# An antibody Fv against ZapA, substitution by substitution

The starting design is an antibody Fv set against a mostly helical face of the cell division protein ZapA from Bacteria division WOR-3.

Target: METFVIKVLDREYSVRADSDSGHVLRIARIVDKKMRQIDRKFSHGSTARTAVLACMNLVDEYLKESKENTDWATRRIGTLIEKLDSVL

Starting design: VH: EVKLVESGGDLVKPGGSLKLSCAASGFTFSDHDMSWVRQTPDKRLEWVATIGSKGDLTYYPDSVKGRFTISRDNAKNTLYLQMSSLKSEDTAMYYCARLAGHSDDYFDYWGQGTTVTVSS VL: DIELTQSPSSLTVTAGEKVTMSCKSSQSLDGLFGGNNELTWYQQKPGQPPKLLIYWTDERASGVPDRFTGSGSGRDFTLTISSVQAEDLAVYYCQNENNGLITFGAGTKLELK

The predicted pose of the binder on its target:
Amino acid sequence: METFVIKVLDREYSVRADSDSGHVLRIARIVDKKMRQIDRKFSHGSTARTAVLACMNLVDEYLKESKENTDWATRRIGTLIEKLDSVL
Amino acid sequence: EVKLVESGGDLVKPGGSLKLSCAASGFTFSDHDMSWVRQTPDKRLEWVATIGSKGDLTYYPDSVKGRFTISRDNAKNTLYLQMSSLKSEDTAMYYCARLAGHSDDYFDYWGQGTTVTVSS
Amino acid sequence: DIELTQSPSSLTVTAGEKVTMSCKSSQSLDGLFGGNNELTWYQQKPGQPPKLLIYWTDERASGVPDRFTGSGSGRDFTLTISSVQAEDLAVYYCQNENNGLITFGAGTKLELK
């Protein structure tokens, strides 16, 4: 279990995870990119609303990519959501 | 003025190794993610590798994963590409390219390139 | 994995004509709940490296003349040159980044009569 510093929308967060730093940083970059895409279009939205919409887009993309492998996709998405809840 | 200068391109045999360098100047090197992008003889552009500004995150396409290693020395303002197990399809002009700002998805500056030829 | 298909592969026009070229993505770049992944265009003149032309789908890079216009959404993106000049002879590439993976189109070669 290690502590990592990630950067999302120019804010730093300390997160603890039982994973390698490369994996944690890749996840953070994906989240940051999705939030910036929303934030650019909705300049007056709250950070919380931006995070919810980014999460919804990520889940939508996951479900679409996984439609041909529904059982595998469903378990994978459930795991991702649980990991995001534990870090926020 | 932003300047990127690649070097180390050469003629090598299949299975060989080669290390490319890119000297950066005119900007704060440690603030930018950096990439290698190659242009094959048919003029297609292919992304080869990306490294985060701190050197702690790297990305590769499957075509080079396990054979190429991107690295950087922020004290020397230099980007590197270590290539091994070279194949004829690795023959290309190799460009050093700067990603604009953190988490940006486009290259705002490119070097002039260095040529790698993999031939028997 | 996103694939980018550019068309036409080449075109020949007379100086002063309007030119439109296409980049089509294998998947929509739009987010269902807002936001979108963005498309980039590069210009590569003979004997030179690529040069940034358009970023974020429709923003001109510094020093790029206003005759160059990027547009599009979803899967369909265009680069338009309103009045082609001799100096615009180049190959034009589109590019996208998705989750750290960078993809280029095959290019559209612009030739002048």
């Amino acid at each position: 279990m290690e502590t990592f510093v990630i950067k999302v929308l120019d804010r730093e967060y300390s997160v603890r995870a039982d994973s390698d730093s490369g994996h944690v940083l890749r996840i953070a970059r994906i989240v940051d990119k999705k939030m910036r895409q929303i934030d650019r279009k909705f300049s007056h939205g709250s950070t919380a609303r931006t995070a919810v919409l980014a999460c919804m887009n990520l889940v939508d993309e996951y479900l679409k990519e996984s439609k041909e492998n529904t059982d595998w996709a469903t378990r994978r998405i459930g795991t991702l959501i649980e990991k995001l809840d534990s870090v926020l | 003025e932003v300047k990127l200068v690649e070097s180390g391109g050469d003629l090598v045999k299949p299975g060989g190794s080669l290390k490319l360098s890119c000297a950066a100047s005119g900007f704060t090197f440690s603030d930018h993610d950096m990439s290698w992008v190659r242009q094959t003889p048919d003029k297609r552009l292919e992304w080869v590798a990306t490294i985060g500004s701190k050197g702690d995150l790297t990305y590769y396409p499957d075509s080079v994963k396990g054979r190429f290693t991107i690295s950087r020395d922020n004290a020397k303002n230099t980007l590197y590409l270590q290539m091994s197990s070279l194949k004829s399809e690795d023959t290309a002009m190799y460009y050093c390219a700067r990603l604009a700002g953190h988490s940006d998805d486009y290259f705002d500056y490119w070097g002039q390139g260095t040529t790698v030829t993999v031939s028997s | 994995d996103i694939e980018l298909t550019q068309s036409p592969s080449s075109l020949t026009v007379t100086a002063g004509e309007k030119v439109t070229m296409s980049c089509k993505s294998s998947q929509s770049l739009d987010g269902l709940f807002g936001g979108n992944n963005e498309l980039t265009w590069y210009q590569q003149k003979p004997g030179q490296p690529p040069k940034l032309l358009i970023y974020w789908t429709d923003e001109r890079a510094s020093g790029v003349p206003d005759r160059f216009t990027g547009s599009g959404s979803g899967r369909d993106f265009t680069l338009t040159i309103s009045s082609v000049q001799a100096e615009d002879l180049a190959v034009y590439y589109c590019q996208n980044e998705n989750n750290g993976l960078i993809t280029f189109g095959a290019g559209t070669k612009l030739e002048l009569k």

H: and L: mark the binder's heavy and light chains, and unprefixed residues are the target's. Numbering is sequential along each chain. All structures and binding effects here are inferred by computation rather than observed.

On the heavy chain, CDR-H2 rests against Leu25, Arg26 and Arg29, while H:Asp33 forms a salt bridge with Arg29. H:Asp105 and L:Glu97 both pair with Lys33. CDR-L1 stretches from Gln37, Arg40 and Lys41 to Met56, Asn57 and Asp60, and L:Trp56 leans on Arg40.

Each variant is built on the incumbent, the best design so far, and compared with it.

## H:Leu57Val, H:Ser103Thr, H:Asp105Glu and L:Phe33Tyr

The substitutions are H:leucine 57 to valine, H:serine 103 to threonine, H:aspartate 105 to glutamate and L:phenylalanine 33 to tyrosine. The leucine lies against Leu25, Arg26 and Arg29, and the serine grazes Arg29 and Lys33. The aspartate pairs with Lys33, and the phenylalanine covers Met56 and Asn57.

The complex is likely looser than the incumbent's. No reliable pose emerges, so these chemically modest changes cannot be judged separately.

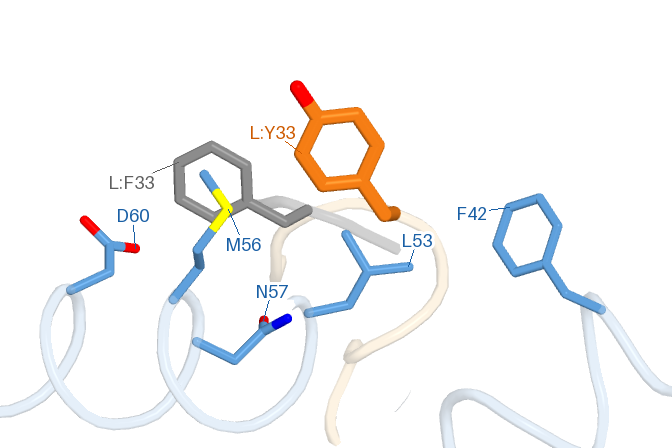
L:Phe33Tyr near Leu53, Met56 and Asn57, with the old side chain gray, the new one orange and target residues blue. Each close-up shows one of several predicted models, with close polar atoms joined by dashes; the text counts only contacts that most of the models share.

## L:Phe33Tyr and L:Gly35Lys

Here L:phenylalanine 33 to tyrosine accompanies L:glycine 35 to lysine. The glycine only brushes Gln37, Ile38 and Lys41.

Relative to the incumbent, the predicted interaction is weaker. The tyrosine keeps the old contacts and adds Leu53, while the lysine lies against Lys41. Despite new salt bridges elsewhere, L:Gly34 loses its backbone hydrogen bond to Asn57. Like charges meeting, or a disturbed loop, could be responsible.

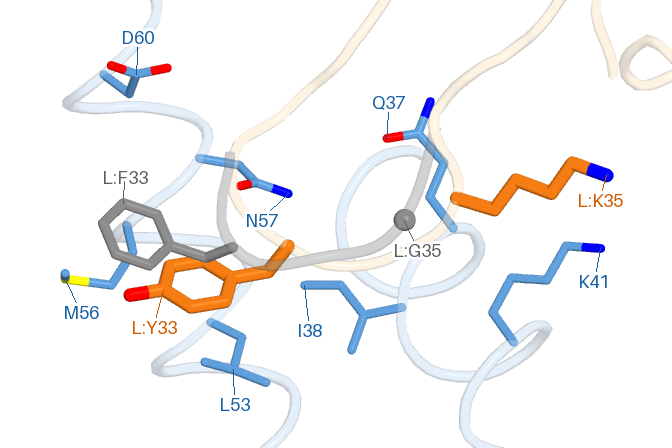
L:Phe33Tyr and L:Gly35Lys with Lys41, Leu53, Met56 and Asn57.

## H:Asp104Asn

H:aspartate 104 to asparagine neutralizes a CDR-H3 residue that hardly reaches Arg29.

With this substitution, the binder is expected to bind worse. The asparagine is equally peripheral, so the contacts offer no explanation, though lost long-range attraction to this basic surface may contribute.

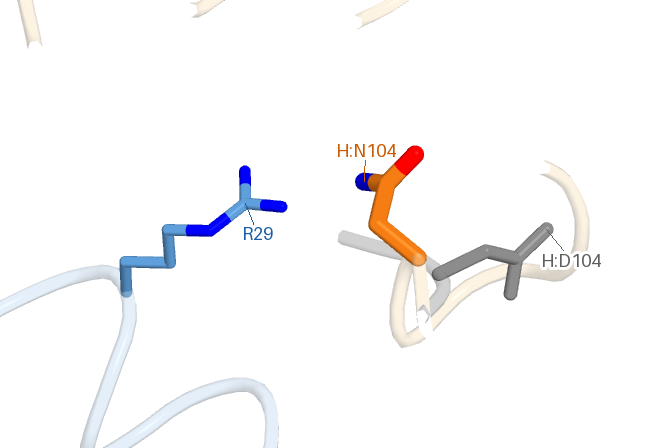
H:Asp104Asn beside Arg29.

## H:Tyr59Ala, L:Gly31His, L:Leu32Ser and L:Phe33Leu

This variant combines H:tyrosine 59 to alanine, L:glycine 31 to histidine, L:leucine 32 to serine and L:phenylalanine 33 to leucine. The tyrosine rests on Arg26 and Arg29, and the glycine skims Asn57. The leucine and phenylalanine hydrogen-bond to Asn57 through their backbones and contact Asp60 and Met56, respectively.

The probable effect is a large impairment. The binder finds no dependable pose, perhaps because packing is removed at both ends of the interface at once.

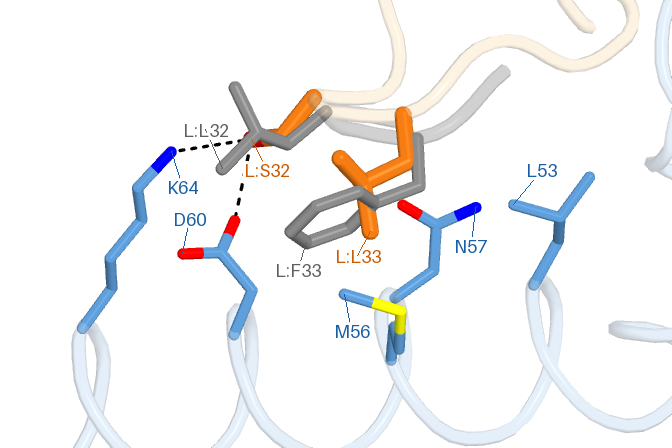
L:Phe33Leu and L:Leu32Ser near Met56, Asn57 and Asp60.

## H:Ser103Lys

H:serine 103 to lysine puts a long, positive side chain where the serine grazes Arg29 and Lys33.

Predicted binding is preserved, and the incumbent stays. The lysine makes no lasting target contact, and its flexibility probably lets it avoid the nearby positive charges.

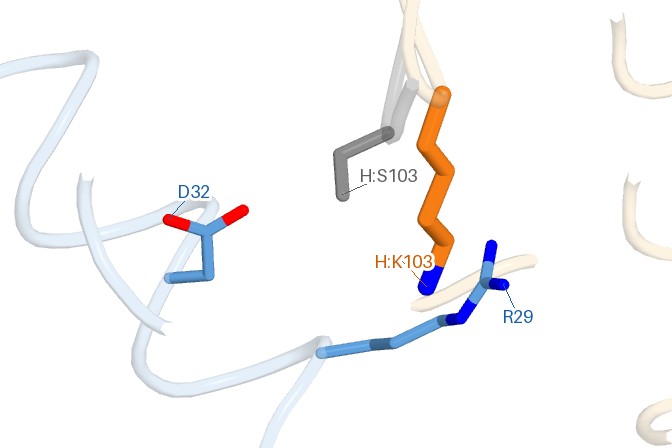
H:Ser103Lys near Arg29 and Asp32.

## L:Leu32Ala

L:leucine 32 to alanine trims a residue that touches Asp60 and bonds to Asn57 through its backbone.

The complex is likely about as tight as the incumbent's, which is retained. The backbone bond survives and L:Phe33 takes over the Asp60 contact, although L:Asn37 and L:Glu38 lose contacts. The main chain seems to matter more here than the side chain.

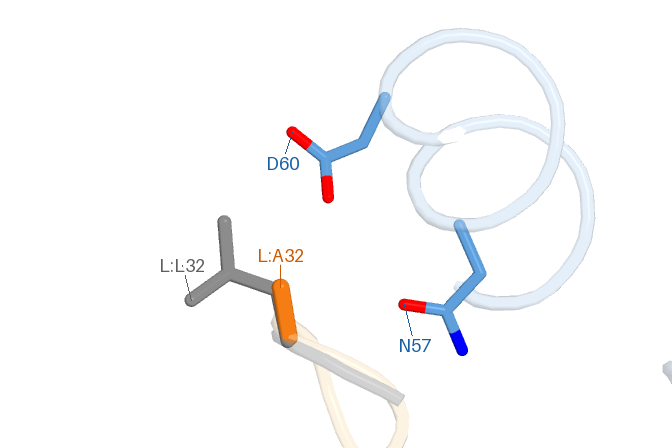
L:Leu32Ala with Asn57 and Asp60.

## H:Leu57Ala

H:leucine 57 to alanine shortens the side chain spanning Leu25, Arg26 and Arg29.

The modelled interaction is neither stronger nor weaker, so the leucine stays. Alanine reaches only Leu25, and H:Thr58 loses its bond to Arg26. A new backbone hydrogen bond from H:Asp104 to Arg29 may compensate.

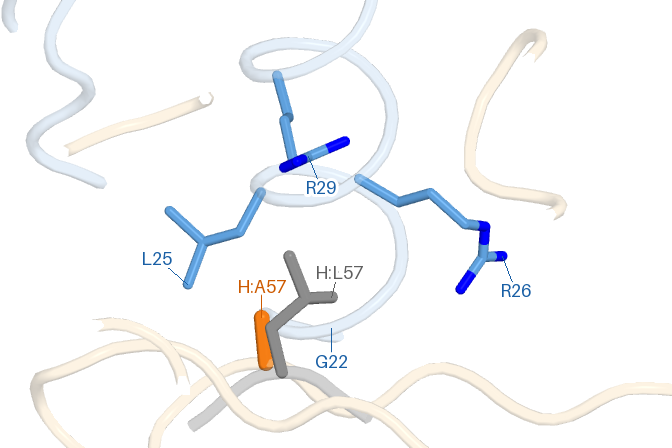
H:Leu57Ala against Leu25, Arg26 and Arg29.

## H:Leu57Asp, H:Tyr59Asn, H:Asp105Tyr and L:Gly34Ala

H:leucine 57 to aspartate and H:tyrosine 59 to asparagine alter the packing on Arg26 and Arg29. H:aspartate 105 to tyrosine replaces a partner of Lys33, and L:glycine 34 to alanine changes a residue whose backbone bonds to Asn57.

With these substitutions, the binder is predicted to bind worse. The pose shifts, and H:Asp57 pairs with Arg29, but H:Asn59 loses touch with the target and H:Tyr105 gives up Lys33. L:Ala34 meets Lys41 instead of Asn57. The new salt bridges apparently cannot offset the combined losses.

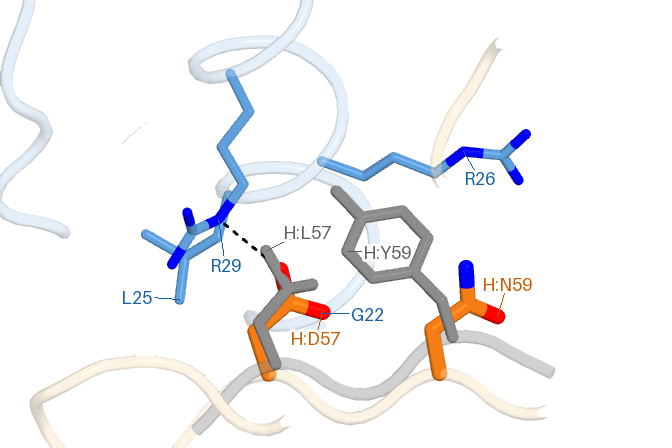
H:Leu57Asp and H:Tyr59Asn near Leu25, Arg26 and Arg29.

## H:Thr58Asp

H:threonine 58 to aspartate adds charge at a position whose backbone hydrogen-bonds to Arg26.

This is probably a wash, and the incumbent stands. The aspartate holds no stable contact, which suggests that the old bond contributes little and that an acid near an arginine need not pair with it.

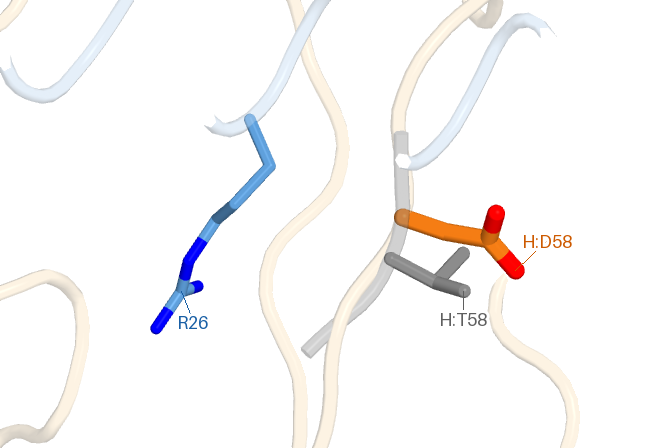
H:Thr58Asp beside Arg26.

## H:Asp104Asn, L:Asn36Gly, L:Asn98Asp and L:Leu101Pro

H:aspartate 104 to asparagine returns, at the fringe of Arg29. With it come L:asparagine 36 to glycine, replacing a hydrogen-bond partner of Lys41, and two substitutions at CDR-L3 positions without stable target contacts: L:asparagine 98 to aspartate and L:leucine 101 to proline.

Predicted binding is improved, and this variant becomes the incumbent. H:Asn104 now hydrogen-bonds to Arg36 and, through a backbone bond, to Arg29, while L:Asp98 gains a backbone bond to Lys33. L:Gly36 has only glancing contacts and L:Pro101 none that persist. New salt bridges join H:Asp105 to Arg29 and L:Glu38 to Arg36.

Since H:Asn104 alone is unfavorable, the gain presumably depends on its companions, perhaps through loops settling differently against the basic helix.

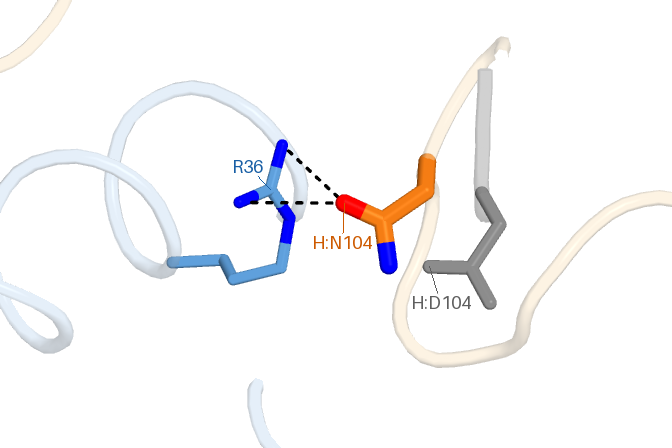
H:Asp104Asn with Arg36.

## L:Gly36Glu

L:glycine 36 to glutamate restores a side chain where the glycine skims Gln37 and Arg40.

The complex is likely looser than the incumbent's. The glutamate lies against Arg40 and Lys41 without forming a salt bridge, and its backbone bonds to that of Gln37. Meanwhile H:Asn104 stops packing against Arg36. Burying an unpaired charge may cost more than the added contact returns.

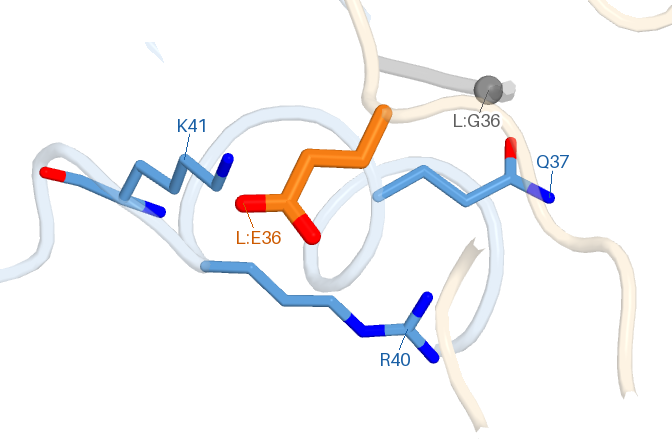
L:Gly36Glu with Gln37, Arg40 and Lys41, the old binder laid onto the new pose.

## H:Ser103Asn and H:Phe107Leu

H:serine 103 to asparagine is paired with H:phenylalanine 107 to leucine. In this incumbent the serine hydrogen-bonds to Asp32 and touches Lys33, while the phenylalanine has no regular target contact.

Relative to the incumbent, the predicted interaction is stronger, and both substitutions are carried forward. The asparagine keeps the Asp32 bond, lies against Arg29 and bonds to its backbone. L:Asn99 gains Ile30, while H:Tyr59 leaves both arginines and H:Asn104 loses its bond to Arg36. The amide's longer reach plausibly helps, but H:Leu107, though not in contact, could also contribute by reshaping the loop.

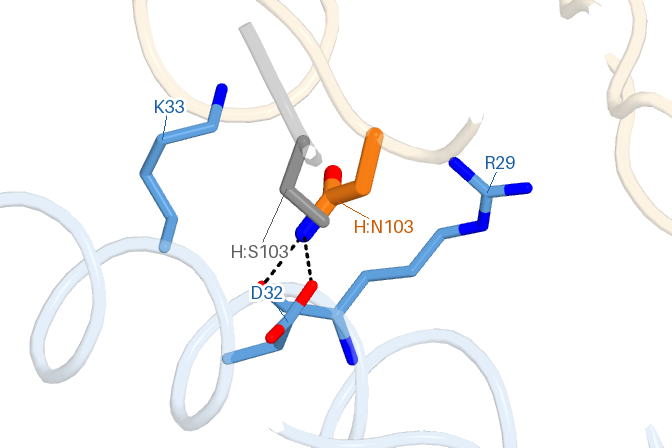
H:Ser103Asn with Arg29, Asp32 and Lys33.

## H:Asp33Tyr, H:Gly52Asp, L:Leu32Phe and L:Gly34Asp

H:aspartate 33 to tyrosine replaces a salt-bridge partner of Arg29, and H:glycine 52 to aspartate enlarges a residue that grazes it. L:leucine 32 to phenylalanine and L:glycine 34 to aspartate alter positions with backbone bonds to Asn57.

A severe impairment is probable. No trustworthy pose is found, and lost charge pairing or crowding at either site could be the cause.

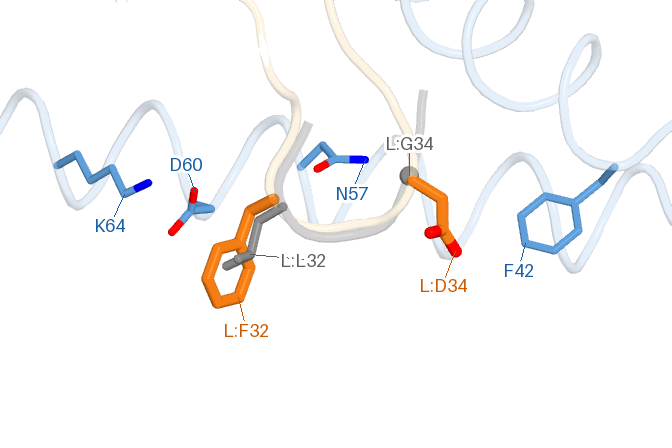
L:Gly34Asp and L:Leu32Phe near Phe42, Asn57 and Asp60.

## L:Gly34Val

L:glycine 34 to valine puts a branched side chain on a residue whose backbone bonds to Asn57.

Predicted binding is greatly impaired. The valine keeps that bond and adds packing on Lys41 and Phe42, but neighboring L:Phe33 loses both its bond and its packing with Asn57. Glycine probably permits a close fit that side chains disturb, consistent with the poorer variants containing alanine or aspartate here.

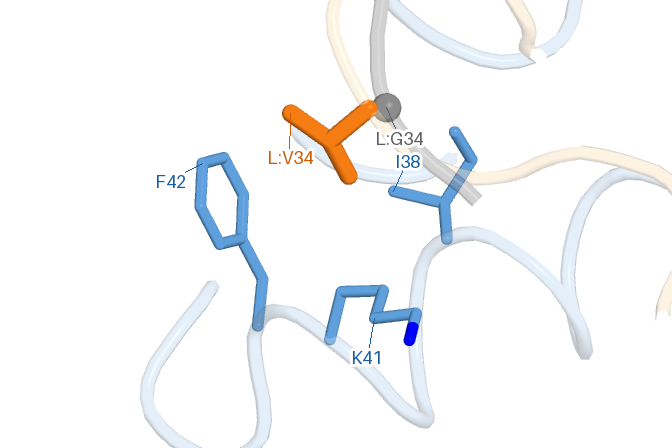
L:Gly34Val with Ile38, Lys41 and Phe42.

## H:Leu57Glu, H:His102Asp, L:Gly35Tyr and L:Glu97Gln

H:leucine 57 to glutamate changes the residue covering Gly22, Leu25, Arg26 and Arg29, and H:histidine 102 to aspartate replaces one that touches Lys7 and hydrogen-bonds to Arg29. L:glycine 35 to tyrosine adds bulk beside Gln37, Ile38 and Lys41, and L:glutamate 97 to glutamine neutralizes a partner of Lys33.

The complex is likely far looser than the incumbent's. With no credible pose, the cause is uncertain, though a crowded CDR-L1 and the lost salt bridge are candidates.

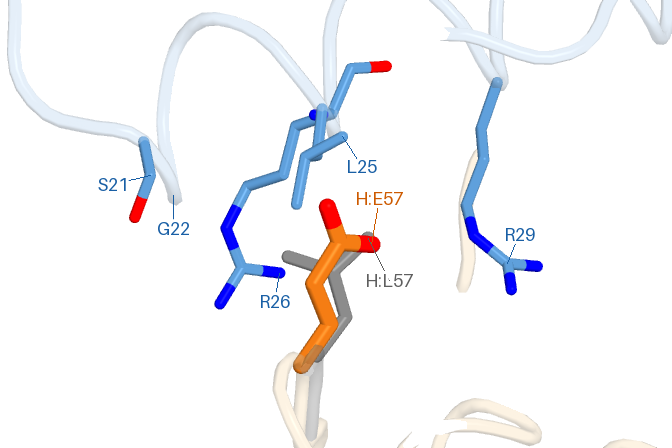
H:Leu57Glu near Leu25, Arg26 and Arg29, the variant laid onto the earlier design's pose.

## H:Ser53Asp

H:serine 53 to aspartate adds a negative charge to a CDR-H2 residue that just reaches Arg29.

Relative to the incumbent, the predicted interaction is stronger, and the substitution is kept. The aspartate forms a salt bridge with Arg29, alongside H:Asp33. The gain probably comes from a carboxylate placed within reach of the arginine without displacing other contacts.

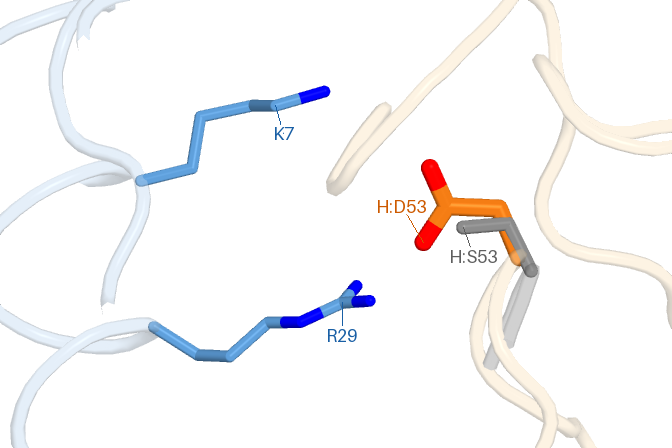
H:Ser53Asp with Lys7 and Arg29.

## The final design

This incumbent is the best overall, with a confidently modelled interface and far better predicted binding than the start. It carries H:Asp53, H:Asn103, H:Asn104, H:Leu107, L:Gly36, L:Asp98 and L:Pro101.

Final design: VH: EVKLVESGGDLVKPGGSLKLSCAASGFTFSDHDMSWVRQTPDKRLEWVATIGDKGDLTYYPDSVKGRFTISRDNAKNTLYLQMSSLKSEDTAMYYCARLAGHNNDYLDYWGQGTTVTVSS VL: DIELTQSPSSLTVTAGEKVTMSCKSSQSLDGLFGGGNELTWYQQKPGQPPKLLIYWTDERASGVPDRFTGSGSGRDFTLTISSVQAEDLAVYYCQNEDNGPITFGAGTKLELK

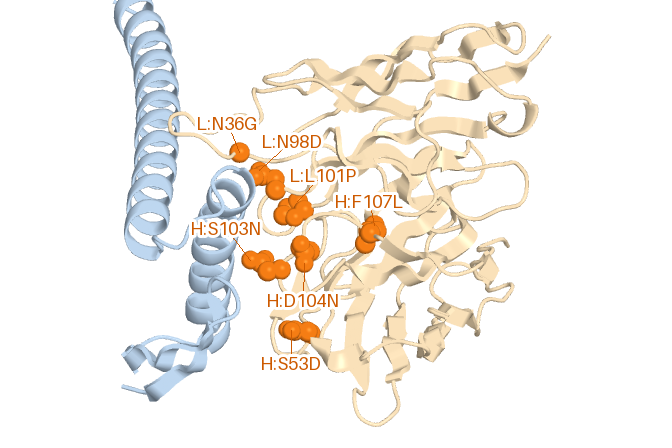
The whole final complex, with the target pale blue, the binder pale orange and side chains that differ from the start as orange spheres.

## What this target wants from a binder

The predictions favor well-placed acids along the basic helix: H:Asp33 and H:Asp53 at Arg29, L:Glu97 at Lys33 and, in the final pose, L:Glu38 at Lys41. Of these, only H:Asp53 is tested alone. Amides suit CDR-H3 in the final combination, with H:Asn103 bridging Arg29 and Asp32, and H:Asn104 again bonding to Arg36.

They also favor a CDR-L1 whose backbone meets Asn57, with phenylalanine at L:33 over Met56 and, most clearly, glycine at L:34. H:Leu57 and L:Leu32 supply nonpolar packing, but each tolerates alanine in the starting design.

The predictions discourage enlarging the glycines at L:34 and L:36, and less certainly L:35, or replacing several interface residues across both chains at once. Added acids bring no predicted benefit at H:58 or L:36, where they find no salt bridge, and extra packing is a poor trade if it pulls CDR-L1 off Asn57.